The target is a DUF3298 domain-containing protein.

Target sequence: MSEKVYDVDLPSPKFGMFDPVFYDGMRTEIANNNFYYAYDESGVMCPWYYIPIFMDGFISIQLVPETDLKGVSND

Starting minibinder: SEPEVKAEYLPEEDLYRVSVILEEGASEYVIEQARQLANNLGKSLVRVYKEKYENEGPATIDVYYNPDKNQVEADITIQ

In silico complex, binder last:
């Protein structure tokens, strides 16, 4: 993992490895310790995370943008 | 570029396999980083599985390099 400064504007990651999150209403967690930066479908540069998700009764691991994730709220 | 990752359930083996696919010519250093990634992905898969199904049984994660497919695999069994 690198905290190296990039030559473009990179937002700070909101989540770390094993942090609980919601994806599409599903409670899951961040499954990786390295972050990837890429544009999402809306053209927003953000971190991308691997998360375990349930698909058709089985677990898959998906790479998803931070913009699709919600932290476990403490209201 | 980021490594390709997938997870699948293998019904004949009754296990999940997390695969971290490597580029041709990956060094031993790159393979070791992929082993660490596969292990962490496996740990997260186990936690999410156990929370979903309220499972308290033992789990194993067996991480190895598959030279035929040039990928690191984590084989996960959950009782």
């Amino acid at each position: 993992m690198s905290e190296k400064v990039y030559d473009v504007d990179l937002p700070s990651p909101k989540f770390g490895m094993f942090d609980p999150v919601f994806y599409d209403g599903m409670r899951t967690e961040i499954a990786n310790n390295n972050f990837y930066y890429a544009y999402d479908e809306s053209g927003v540069m953000c971190p991308w995370y691997y998360i375990p998700i349930f698909m058709d009764g089985f677990i898959s691991i998906q790479l998803v943008p931070e913009t699709d994730l919600k932290g476990v709220s403490n209201d | 570029s980021e490594p390709e990752v997938k997870a699948e359930y293998l019904p004949e083996e009754d296990l999940y396999r997390v695969s971290v696919i490597l580029e041709e010519g990956a060094s031993e250093y790159v393979i070791e980083q992929a082993r660490q990634l596969a292990n962490n992905l496996g740990k997260s898969l186990v936690r999410v599985y156990k929370e979903k199904y309220e499972n308290e049984g033992p789990a194993t994660i067996d991480v190895y390099y598959n030279p035929d497919k040039n990928q690191v695999e984590a084989d996960i069994t959950i009782q």

All structures and binding effects here are computational predictions, and none has been measured experimentally.

S44N appears strongly detrimental to predicted binding. In the starting sequence, which serves as the working design, the binder's helix residue Ser44 sits against target Phe18, Glu29 and Ala31 and hydrogen-bonds to Glu29. With asparagine, the complex cannot be modelled reliably. The larger side chain probably lacks room here.

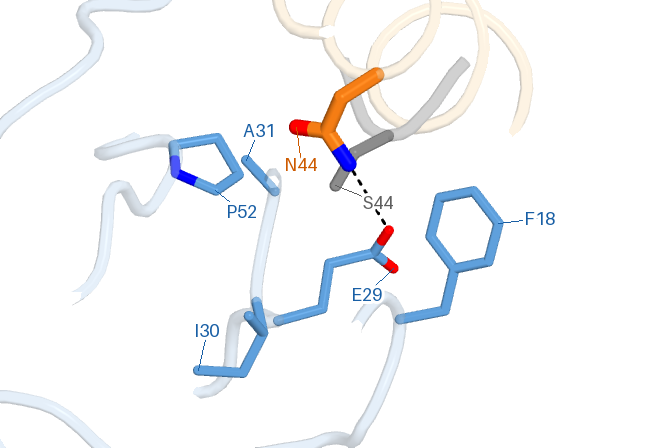
S44N near target Phe18, Glu29 and Ala31, with the old side chain in gray, the new one in orange and target residues in blue. These views use one predicted model apiece and draw its polar contacts as dashes; the discussion ignores those that don't recur across predictions.

Predicted affinity class for Y16L/R47A: compromised. On the binder's second strand, Tyr16 lies against target Phe58 and Ile59 and hydrogen-bonds to the Ile59 backbone, whereas Leu16 makes no lasting contact. On the helix, Arg47 touches target Phe18 and forms a salt bridge with Glu29, which Ala47 only grazes. This design alone cannot show which loss matters.

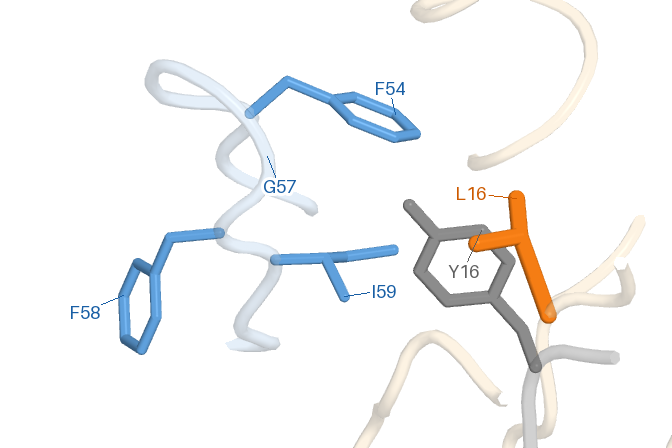
Y16L beside target Phe58 and Ile59.

For the V5L variant, the computed verdict is an impaired binder. Val5, on the binder's first strand, rests against target Tyr50, and leucine does too. The contacts do not explain the drop, though valine's branching close to the backbone generally suits a strand better.

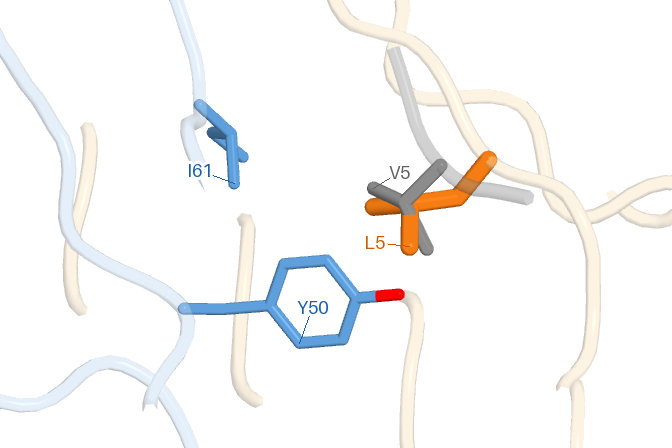
V5L with target Tyr50 and Ile61.

The predicted affinity of the R47S variant, set against the working design, comes out about even. Serine gives up arginine's contact with target Phe18 and replaces the salt bridge to target Glu29 with a hydrogen bond. A positive charge therefore seems dispensable here, at least when a polar contact remains. The working design keeps Arg47.

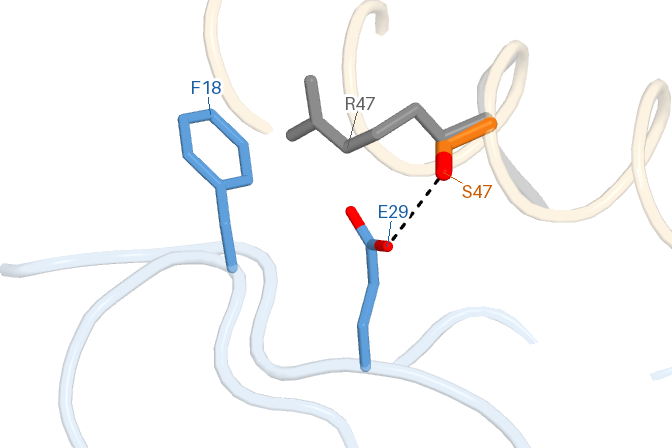
R47S facing target Phe18 and Glu29.

V5W appears highly detrimental to modelled binding. Where the binder's valine fits against target Tyr50, tryptophan leaves the design without a dependable bound structure. Together with the leucine result, this suggests that the position tolerates added bulk poorly.

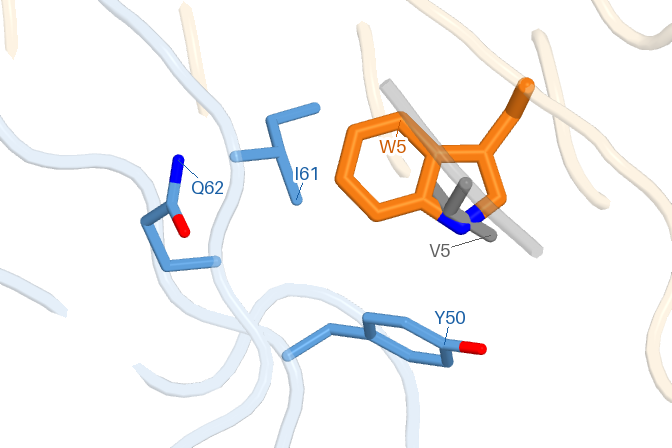
V5W near target Tyr50, Ile61 and Gln62.

Expected affinity class for L41I: improved. Leu41 on the binder's helix touches target Ala31, Tyr50 and Ile61, and isoleucine retains Ala31 and Ile61. Elsewhere, binder Glu2 reaches target Leu63 and binder Tyr53 hydrogen-bonds to the backbone of target Gly57, while binder Val18 leaves target Ile61. Since the residue stays hydrophobic and the same size, its shape may let the binder seat better. L41I enters the working design.

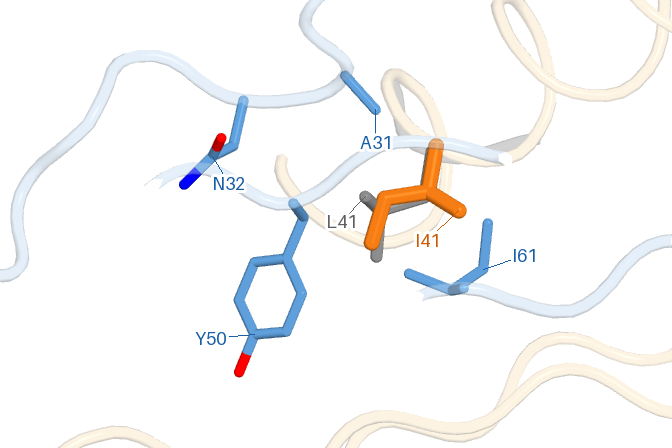
L41I among target Ala31, Tyr50 and Ile61.

For the Y16I/V48R variant, the predicted verdict is a severely impaired binder. Ile16 still touches target Ile59 but cannot make tyrosine's hydrogen bond to its backbone. On the binder's helix, Val48 meets the nonpolar rings of target Pro52 and Phe54. Arg48 instead lies along target Thr28, Glu29 and Phe54, with its charge close to target Arg27. Repulsion is a plausible cause, although neither edit is tested alone.

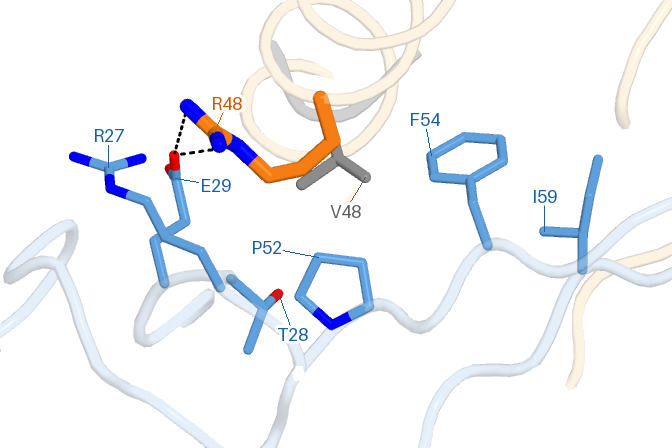
V48R with target Arg27, Glu29, Pro52 and Phe54.

Set against the working design, the computed affinity of S44T/Y49F comes out behind. Binder Thr44 stays against target Glu29, Ala31 and Pro52, but its hydrogen bond goes to the backbone of target Ile30 instead of Glu29. Further along the helix, Phe49 touches target Phe54 where Tyr49 touches Ile59. Binder Tyr16 also loses its hydrogen bond to the target. Crowding by threonine's extra methyl group or the changed ring contact could be responsible.

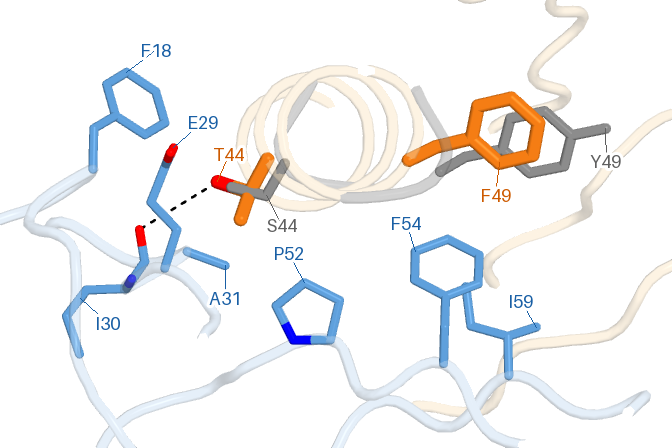
S44T/Y49F with target Glu29, Ile30, Phe54 and Ile59.

N40D appears inconsequential for predicted binding. Asn40 on the binder's helix lies against target Met17 and Phe18, and the similarly sized aspartate keeps only Met17. The site seems to accept a negative charge without profiting from it, and Asn40 stays.

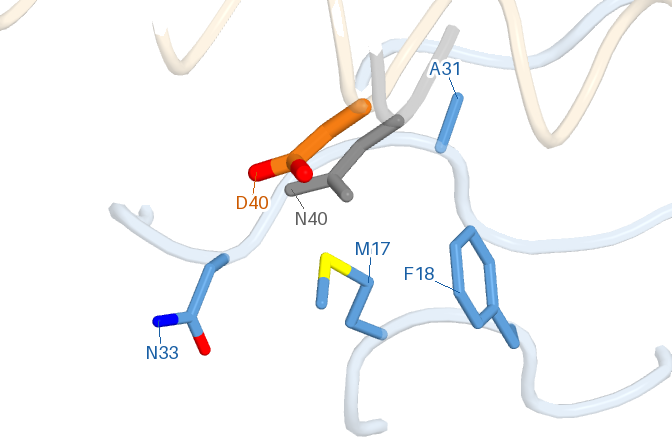
N40D next to target Met17 and Phe18.

Modelled affinity class for Y9F: essentially unaltered. Either ring, projecting from the binder's first strand, rests on target Phe58, so the tyrosine hydroxyl seems to add little. The working design retains Tyr9.

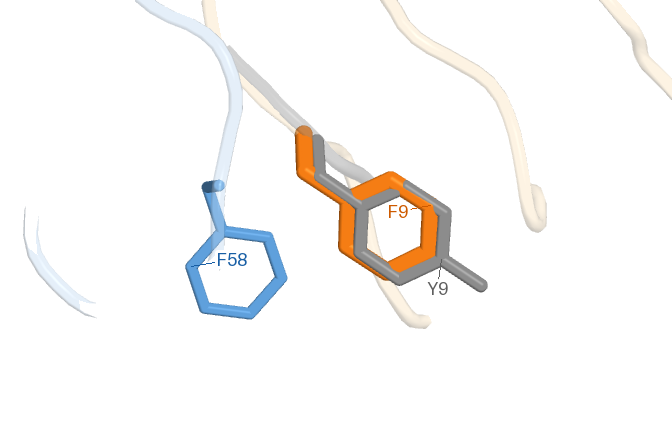
Y9F beside target Phe58.

For the S44R variant, the computed verdict is a greatly impaired binder. Binder Ser44 nestles against target Glu29, Ala31 and Pro52, and with arginine no convincing bound arrangement emerges. Although arginine could in principle pair with target Glu29, size seems to matter more here than complementary charge, in line with the asparagine result.

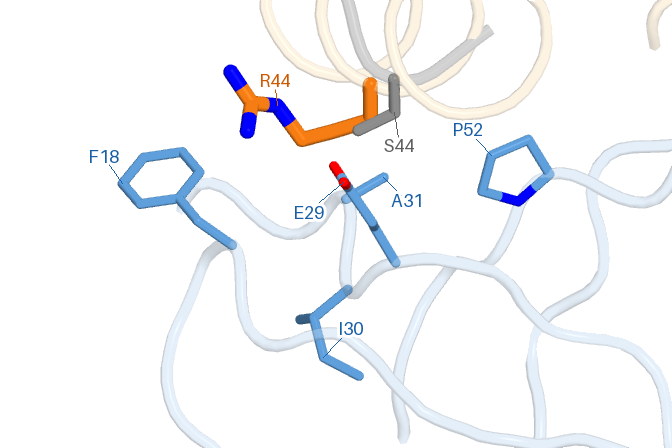
S44R near target Glu29, Ala31 and Pro52.

The expected affinity of the E2P variant comes out ahead of the working design. In the binder's N-terminal loop, proline touches target Tyr36 and Leu63 just as glutamate does. Binder Val5 gains target Ile61, while binder Pro3 loses target Tyr36 and binder Tyr53 loses its hydrogen bond. An uncharged ring may suit these hydrophobic partners better and may also stiffen the loop. E2P is carried forward with L41I.

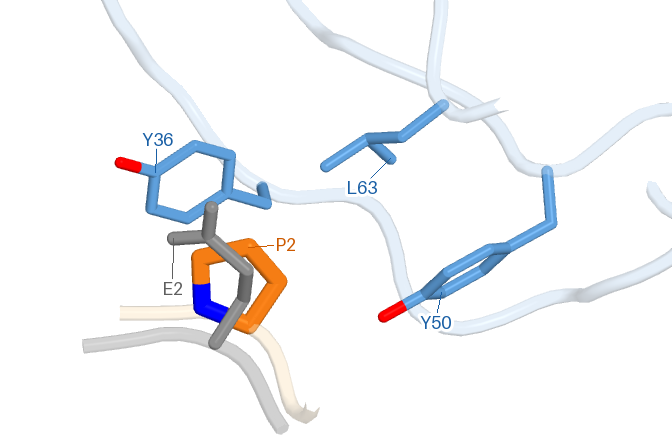
E2P with target Tyr36, Tyr50 and Leu63.

K52G appears detrimental to computed binding. Lys52 on the binder's helix leans on target Phe54, presumably through the hydrocarbon part of its side chain. Glycine has no persistent contact, and binder Tyr16 loses its hydrogen bond to target Ile59. Both the lost packing and glycine's tendency to loosen helices could contribute.

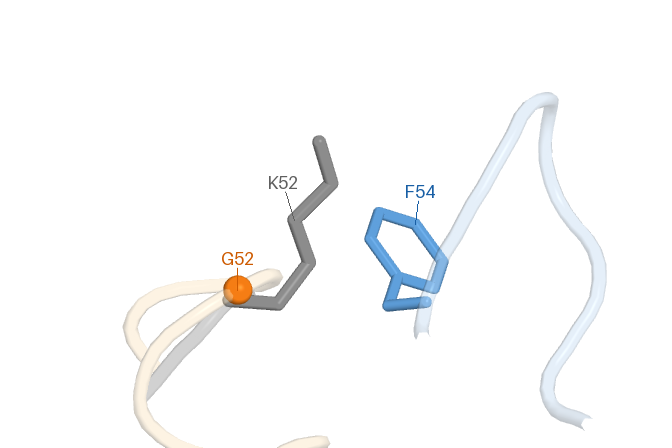
K52G next to target Phe54.

Predicted affinity class for Y9F, now in a design carrying Pro2: essentially unaltered. Phenylalanine again preserves the contact with target Phe58, supporting the view that the hydroxyl is optional. The edit is not kept.

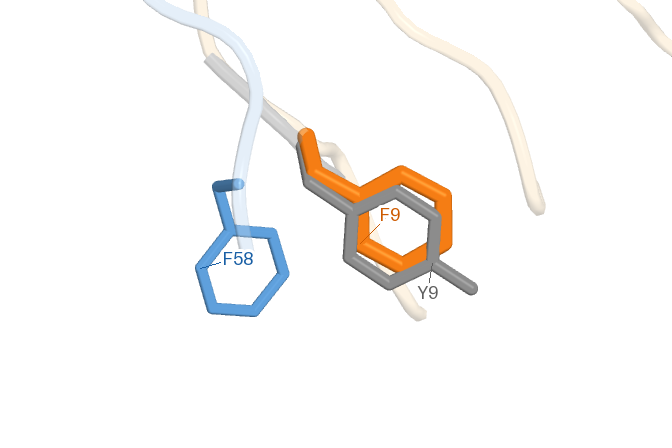
Y9F and the ring of target Phe58.

For the Y53V variant, the modelled verdict is a roughly equivalent binder. Valine at this helix position still reaches target Phe54, while binder Val48 shifts from target Phe54 to Ile59. A smaller nonpolar side chain seems sufficient, but offers no clear advantage, so Tyr53 remains.

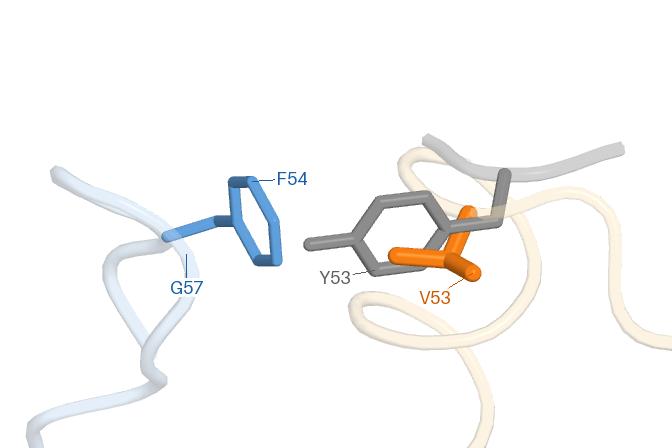
Y53V near target Phe54 and Gly57.

Against the working design, the predicted affinity of Y9F/Y49S comes out far behind. Binder Phe9 leaves target Phe58 and only brushes Ile59. Binder Ser49 touches target Phe54 in place of Ile59, and the hydrogen bond from binder Tyr16 disappears. Because Y9F alone makes little difference, Y49S is the likely cause, by itself or in combination. Serine may be too small and polar for this hydrophobic patch.

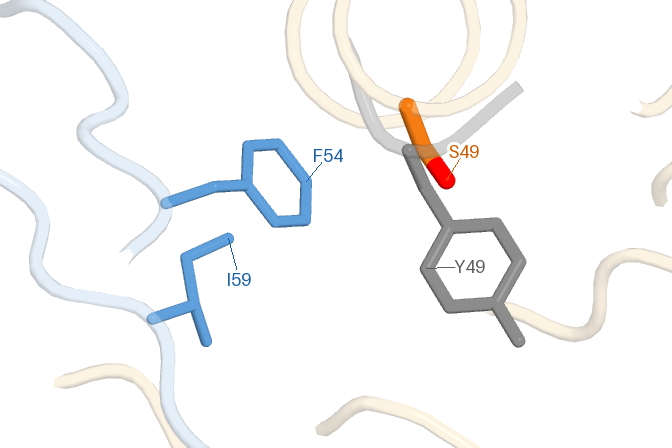
Y49S with target Phe54 and Ile59.

L45D appears severely detrimental to predicted binding. Leu45 on the binder's helix contacts target Ile59, and aspartate stays against the same residue, while binder Ala7 loses target Ile61. Holding a carboxylate against a nonpolar side chain probably strips it of water without supplying a partner. A contact can thus persist even when its chemistry is unfavorable.

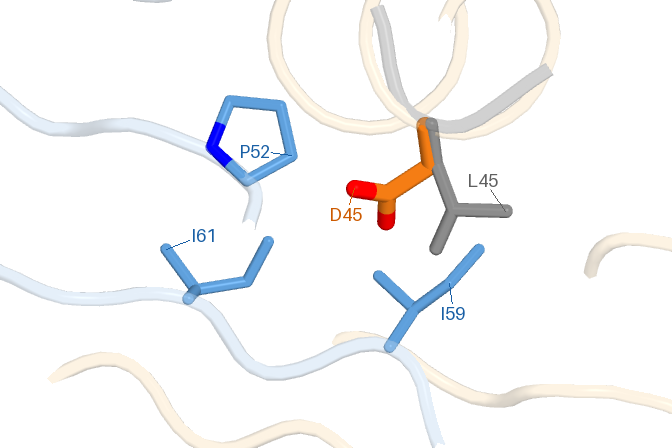
L45D among target Pro52, Ile59 and Ile61.

Computed affinity class for P2M/Y49V: about unaltered. Binder Met2 covers target Tyr36 and Leu63 as proline does, and binder Val49 meets target Phe54 instead of Ile59. Binder Tyr9 loses target Phe58 and binder Tyr16 loses its hydrogen bond, so these contacts seem inessential. Both positions may accept other nonpolar residues, though opposing effects could be cancelling. Neither edit is adopted.

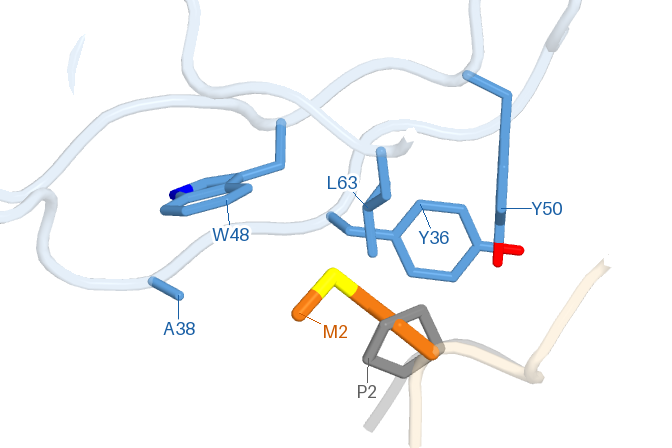
P2M near target Tyr36, Trp48 and Leu63.

For the Y16F/S44A variant, the predicted verdict is an improved binder. Each edit removes a hydroxyl and its hydrogen bond. Binder Phe16 keeps target Ile59 and adds Phe54, while binder Ala44 keeps target Glu29, Ala31 and Pro52 and adds Phe18. Binder Leu45 and Tyr49 also come against target Phe54, with Tyr49 leaving Ile59. Closer nonpolar packing and alanine's preference for helices may outweigh the lost bonds, but the credit cannot be divided. Both edits are kept.

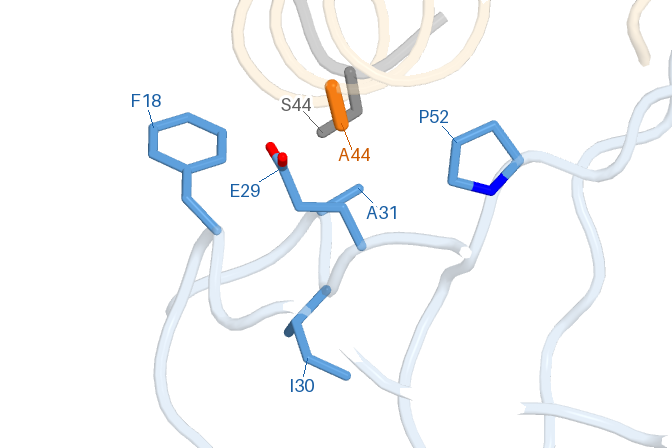
S44A with target Phe18, Glu29, Ala31 and Pro52.

The best design in the series is E2P/Y16F/L41I/S44A. It is predicted to bind far better than the starting sequence, and its interface is modelled with confidence.

Final sequence: SPPEVKAEYLPEEDLFRVSVILEEGASEYVIEQARQLANNIGKALVRVYKEKYENEGPATIDVYYNPDKNQVEADITIQ

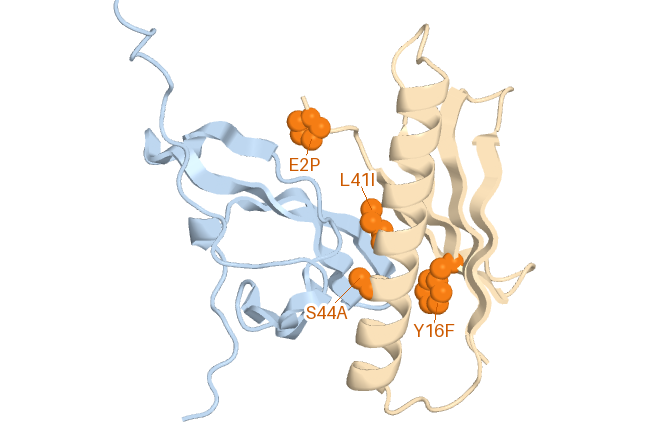
The whole final complex, with the target in pale blue, the binder in pale orange and the side chains of E2P/Y16F/L41I/S44A as orange spheres.

The predictions favor a binder that covers the target's hydrophobic strand residues, especially Tyr50, Pro52, Phe54, Ile59 and Ile61, with closely fitting nonpolar side chains. The binder's helix carries much of this interface. Isoleucine is preferred to leucine at 41, position 44 suits a very small residue such as alanine or serine, and positions 45, 48 and 49 appear best kept hydrophobic. Lys52 adds packing against target Phe54. Outside the helix, the favored binder residues are proline at 2, against target Tyr36 and Leu63, and valine at 5. An aromatic ring also seems preferable at 16, although that evidence comes only from paired edits.

The predictions allow more freedom at binder positions 9, 40, 47 and 53, which accept phenylalanine, aspartate, serine and valine respectively. Binder Glu51 forms a salt bridge with target Arg27, but its importance is untested. The changes to avoid in the binder are added bulk at 5 or 44, aspartate at 45, glycine at 52 and, probably, serine at 49 or a positive charge at 48 beside target Arg27. Across these designs, a good nonpolar fit appears to count for more than preserving any particular hydrogen bond.